A binder for this site on the bilaterian DUF866 domain-containing protein has to cover exposed strands whose aromatic side chains lie among acidic and polar ones. It must bury nonpolar surface while accommodating groups that would otherwise face water. Nothing here has been assayed: all structures and effects on binding are model predictions.

Target sequence: MVKIALQIKATLESIDKLYTNHPYYQWFLKLKCGSCGEVTEKFHDLTEAEKIPQKHNRSETNLLIKCKLCSRENSIDVVEGSNGQFRSSDEGKFKTLVIFDCRGVEPVDFEPKSGWIAVGEDDGKTFEDVDLTEKEWADYDDKNQNSVGVYELEWQFVKVK

Starting binder: SAFEALREFYGNASPEQRERRDYLVARHYGKIVEDIRALASSEEDFERRLRPVVEQLKRRLLQ

Here is the predicted structure of the unmutated complex.
Amino acid sequence: MVKIALQIKATLESIDKLYTNHPYYQWFLKLKCGSCGEVTEKFHDLTEAEKIPQKHNRSETNLLIKCKLCSRENSIDVVEGSNGQFRSSDEGKFKTLVIFDCRGVEPVDFEPKSGWIAVGEDDGKTFEDVDLTEKEWADYDDKNQNSVGVYELEWQFVKVK
Amino acid sequence: SAFEALREFYGNASPEQRERRDYLVARHYGKIVEDIRALASSEEDFERRLRPVVEQLKRRLLQ
């Protein structure tokens, strides 16, 4: 069982904070099997809000995934309380956005789709369902009459204890 | 108009910058201009609101 943080870094223009619509945000990940090293061909999604009972030990998990090569059944969860926000003070640095509890798999890629929330500086407009699939976004804050944006989105995975 | 102000910039733009502009307009700035048009109370108000958006687009094209 390994805990892995997904961290992001971005350039912000007139944005105070950027985060996901937790616990409903769909984390799209490619997963590597810890037994045989096979990486999933496509992205698989999981959300903290969706829980699947495991009969063997009465625990719950957010995603059960069977390795297509070795048939091992693996699981991955969002760590409760680990959701974070990327703030204007974090600009230029990697900041943990979520932690996964991984059993038999390791996330190796991420696709940031829609479902992001951006809040403009100076009590600005809240933008919901922001789409970061192309790693950038721009909009107009009609409350403060200025432009806003998120650019140069990057991510990484870091093992945590 | 704000888009005509961008034509002066394009007089010096590379083909790559022109393609980048078209992408940004199609994805973001086209909708932003339409939204500002709907909000604006006059042509003067429209140009005032549009100015910071045009400057943002110019900055992104110079990167």

The 63-residue minibinder lays helix 2 along the target's E134 to D142, while helix 3 reaches the target's E13, Y140 and Q145 to Y151. Each step modifies the running best, initially the starting design, and is judged against it.

The first step, P52D in helix 3, comes out far behind in the prediction. The proline only grazes the target's Q145 and S147, and the aspartate variant cannot be placed reliably. An added negative charge near an acidic surface may contribute, as may a change in the shape of the helix.

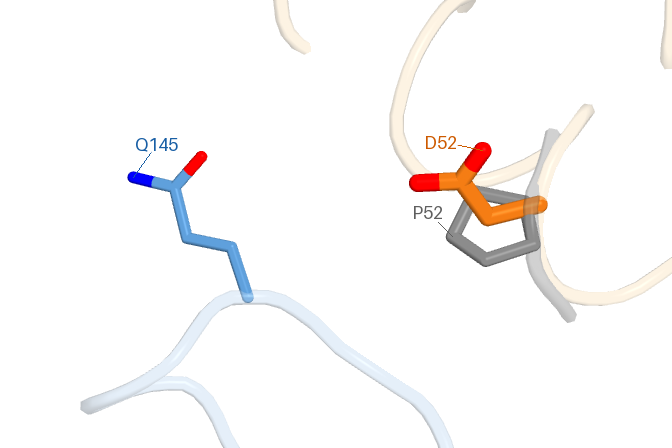
P52D overlaid on the earlier pose near target Q145, with the old side chain gray, the new one orange and the target's residues blue. Each close-up shows one of several predicted models, with close polar atoms joined by dashes; the text goes by what most predictions agree on, which may be fewer bonds.

With Q56K, also in helix 3, predicted binding is reduced. The glutamine hydrogen-bonds to the target's E13, S147 and Y151, whereas the lysine variant has no dependable docking geometry. An amide both donates and accepts hydrogen bonds, and lysine, which only donates, probably cannot fill that role despite a charge that suits E13.

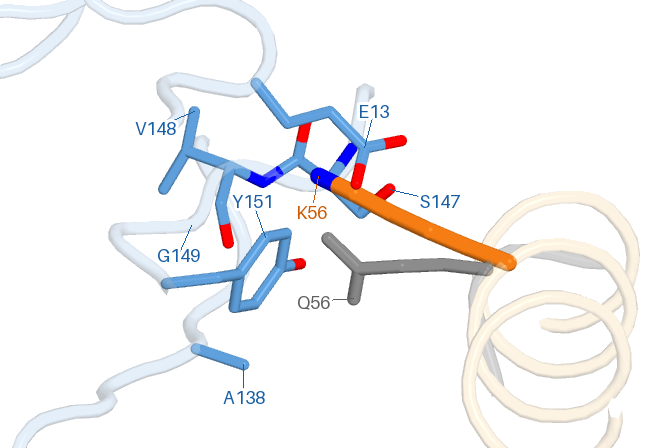
Q56K overlaid on the earlier pose, with target residues including E13, S147 and Y151.

Q56G is far inferior by the score. Glycine removes the side chain that makes those hydrogen bonds and rests against target E13 and S147, and the binder's placement is again uncertain. The larger penalty may reflect both the empty space and glycine's tendency to loosen a helix.

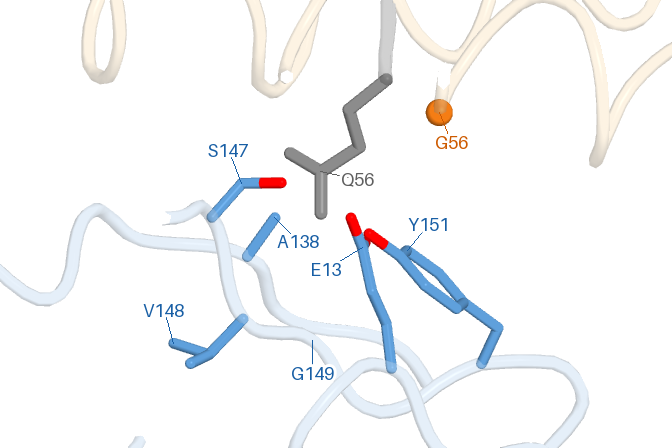
Q56G with target E13, A138, S147 and Y151 among the residues shown.

On substituting Y29Q in helix 2, the modelled interface deteriorates. The tyrosine makes only glancing contact with the target's A138 and Y151, yet the variant yields no trustworthy pose. The ring may supply bulk that supports the binder at the edge of the interface.

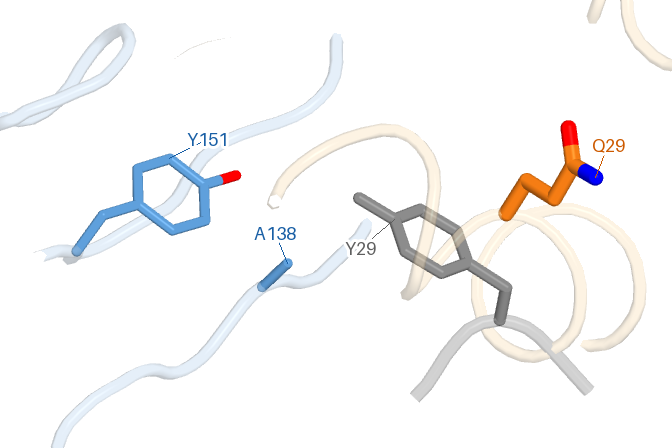
Y29Q beside target A138 and Y151.

With D35K in helix 2, predicted binding is improved. The aspartate sits close to the target's D139, and lysine turns that pairing of like charges into a salt bridge, the likely source of the gain. Farther along, the binder's H28 picks up a hydrogen bond and packing with target E136, while the binder's R20 loses its salt bridge to that residue. This variant becomes the running best.

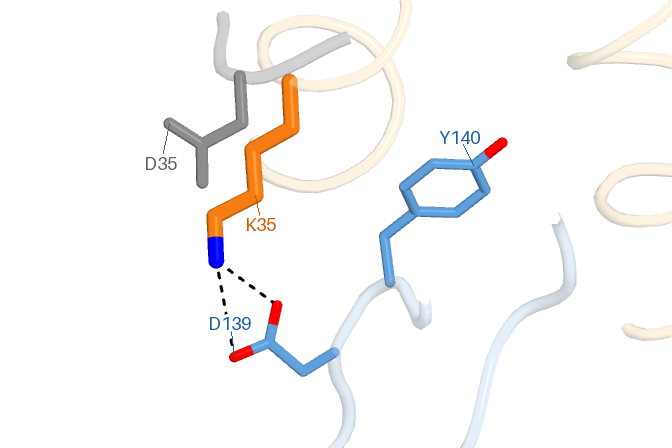
D35K beside target D139 and Y140.

The next step, I32R in helix 2, falls far behind in the prediction. The isoleucine lies across the target's A138, D139 and Y140, in the middle of the site; with arginine, no reliable complex emerges. Even with D139 nearby, this spot seems to call for compact nonpolar packing that a long, charged side chain cannot provide.

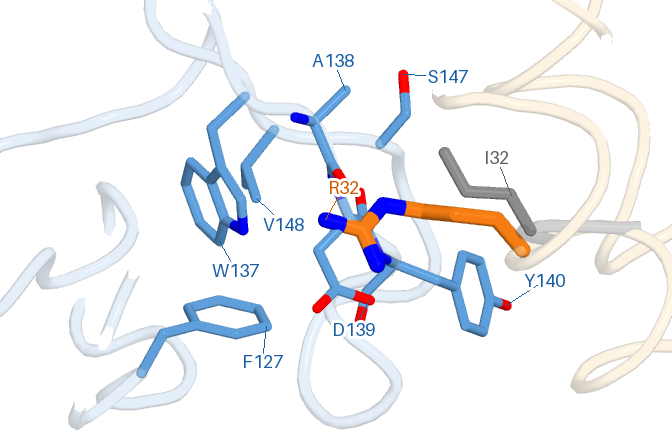
I32R overlaid on the earlier pose, with target residues including A138, D139 and Y140.

Y23R, earlier in helix 2, leaves predicted binding essentially unchanged. The tyrosine's hydrogen bond to target E136 becomes a salt bridge, and the binder's Y29 gains a hydrogen bond to target S147. Trading one favorable polar contact for another at the rim may bring little net benefit, and the running best keeps Y23.

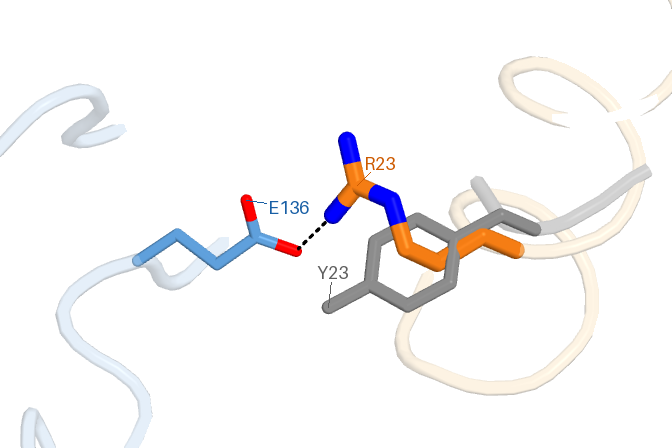
Y23R beside target E136.

With H28Q in helix 2, the modelled interface deteriorates sharply. The histidine hydrogen-bonds to the target's E136 and fits against E136, W137 and A138, while glutamine merely brushes these residues and target Y151. Glutamine is also capable of hydrogen bonding, so the flat, rigid ring is probably what allows bonding and packing together.

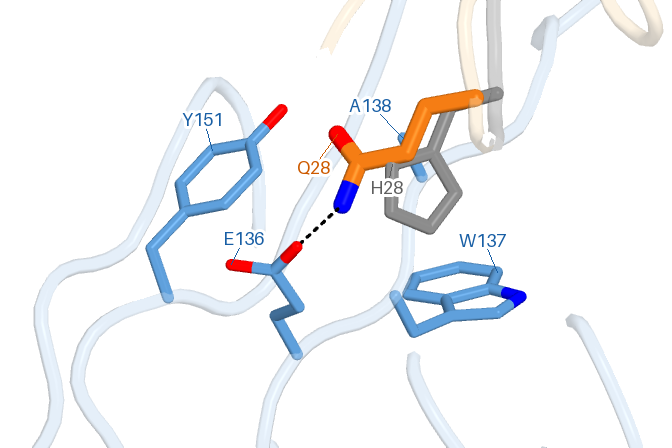
H28Q among target E136, W137, A138 and Y151.

I32M is far inferior by the score. Methionine retains the contacts with target A138, D139 and Y140 and also reaches S147. Elsewhere, the binder's L39 comes off target Y140, its V53 comes off target S147, and its Q56 loses a hydrogen bond to the S147 backbone. New contacts from binder Q56 to target E13 and Y151, and from binder R59 to E13, do not make up the difference. Taken with I32R, this suggests that the short, branched shape of isoleucine helps seat both helices.

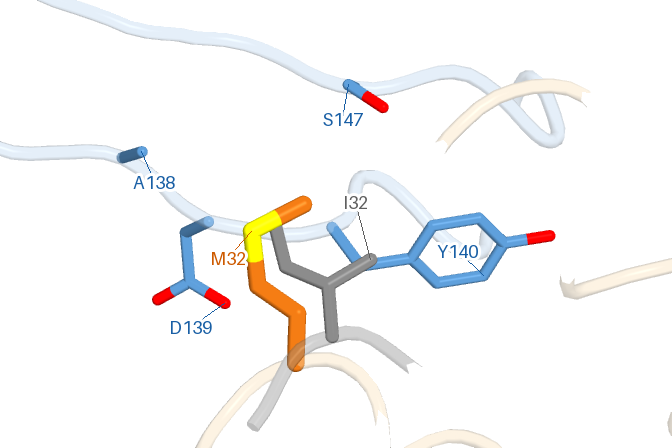
I32M among target A138, D139, Y140 and S147.

P52S reduces predicted binding. Proline and serine both just skim the target's Q145, so the contacts offer no explanation. Since a neutral replacement also loses ground, charge cannot be the whole story at this position, and proline may help set the shape of helix 3.

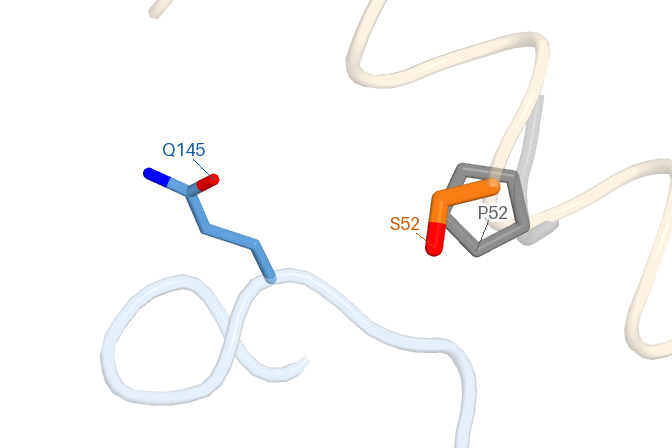
P52S beside target Q145.

R27I, in helix 2, comes out behind in the prediction. The arginine leans against E134 in a target loop, and isoleucine keeps no consistent contact with the target. Both reach and positive charge plausibly matter along this acidic edge.

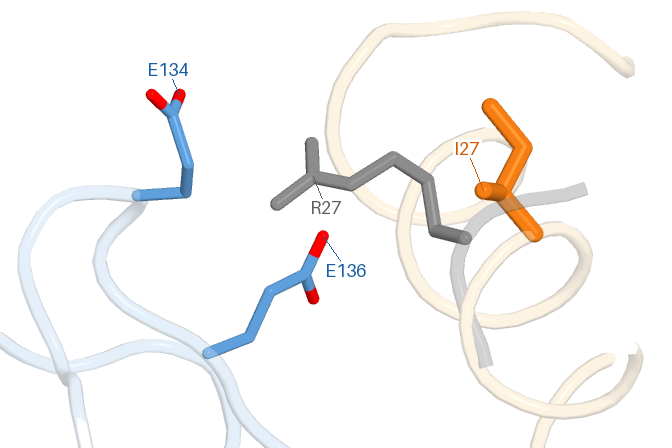
R27I near target E134 and E136.

Y29F is about level by the score and is not kept. The tyrosine lightly touches the target's E13, S147 and Y151; phenylalanine has no lasting contact, though the binder's K35 now rests against target Y140. Set beside Y29Q, this suggests that the ring matters more than its hydroxyl in this background.

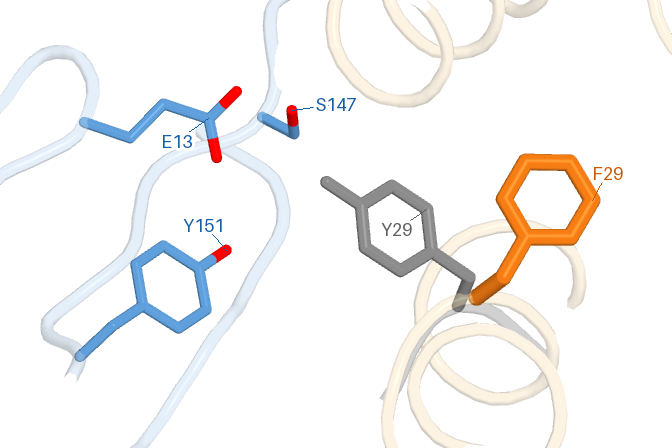
Y29F near target E13, S147 and Y151.

The following step combines S14T, in the loop before helix 2, with L61V, near the end of helix 3, and predicted binding is greatly improved. Neither position holds a contact with the target before or after, but the binder's Y29 now hydrogen-bonds to target S147 and packs against it. An indirect effect on the binder's fold or seating is plausible, although the share of each substitution is unknown. Both enter the running best alongside D35K.

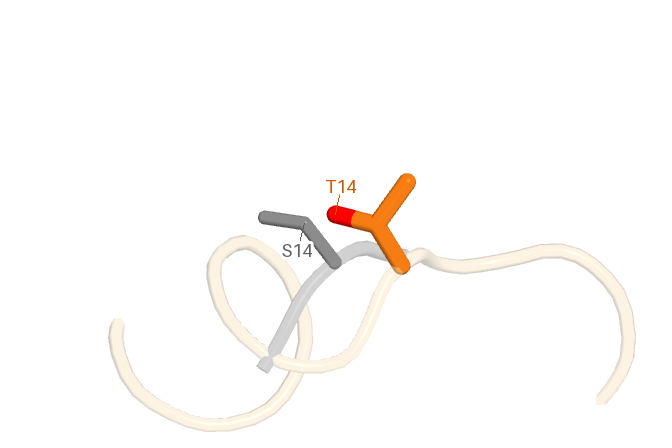
S14T, with no target residue near enough to be shown.

G11E in helix 1 makes no appreciable difference to predicted binding. Neither glycine nor glutamate engages the target, so the added charge is probably too remote to matter. The glycine stays.

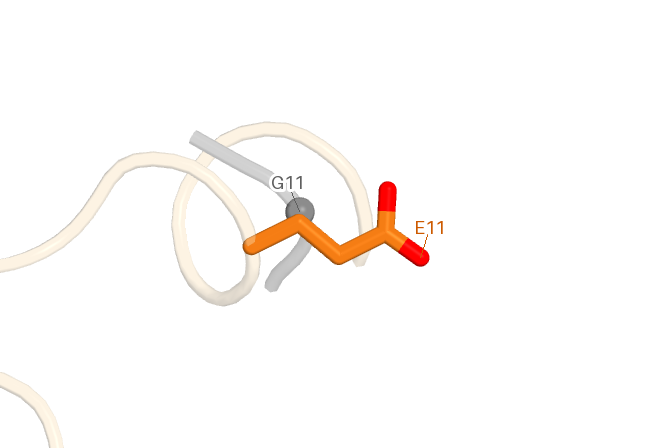
G11E, with no target residue within drawing range.

R21F, early in helix 2, comes out ahead in the prediction. Neither side chain has a persistent target contact, which leaves the gain unexplained by the interface. Phenylalanine might improve packing within the binder itself. The substitution is carried into the running best.

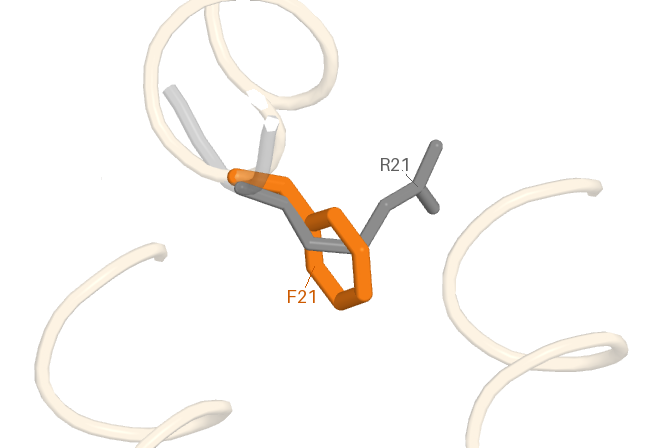
R21F, with no target residue close enough to appear.

With Y23K, predicted binding is roughly unchanged. The tyrosine's hydrogen bond and packing with target E136 disappear and lysine finds no stable partner, but the binder's R27 forms a salt bridge to E136. That may offset the loss, consistent with the tolerance seen for Y23R. The substitution is not adopted.

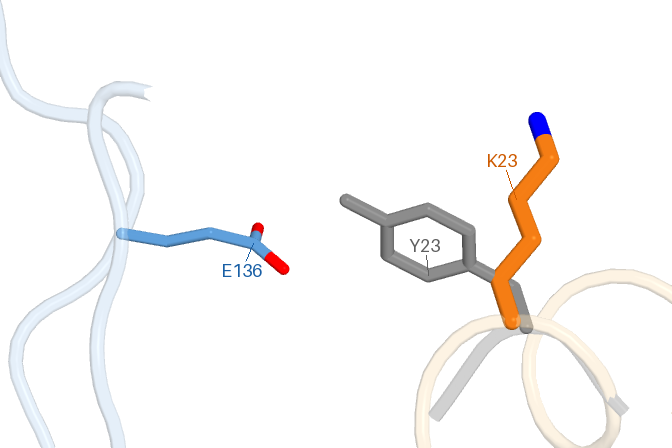
Y23K near target E136.

The best design overall carries S14T, R21F, D35K and L61V. It is far superior to the start by the score, and its interface is modelled with confidence.

Final binder: SAFEALREFYGNATPEQRERFDYLVARHYGKIVEKIRALASSEEDFERRLRPVVEQLKRRVLQ

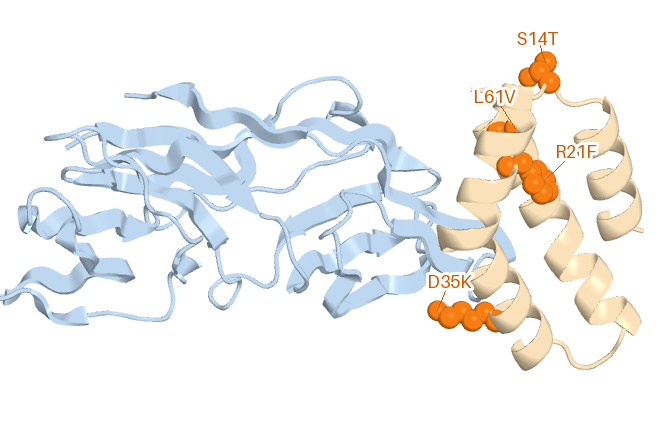
The final complex, with the target pale blue, the binder pale orange and the side chains that differ from the start as orange spheres.

The predictions favor a closely fitted nonpolar center: the binder's I32 on the target's A138 to Y140, with its I36, L39 and V53 gathered around Y140 and its R49 hydrogen-bonding to that tyrosine. Of these, only position 32 is varied here, and it prefers isoleucine to either longer replacement. Beside this center, they favor histidine at binder position 28 against target E136 to A138, glutamine at 56 against target S147, an aromatic ring at 29 and proline at 52.

Around the rim, the predictions favor long, basic side chains facing target acids, with binder K35 at D139 and binder R27 at E134; the final model also pairs binder R60 with target E13. Extra positive charge is no general remedy, since it is neutral at binder position 23 and costly at 32 and 56. Away from the interface, F21 and the pair T14 and V61 are worth retaining for their predicted benefit. The choices to avoid are an acid facing the target's D139, a longer side chain at binder position 32, and loss of the ring at 28, the proline at 52 or the amide at 56.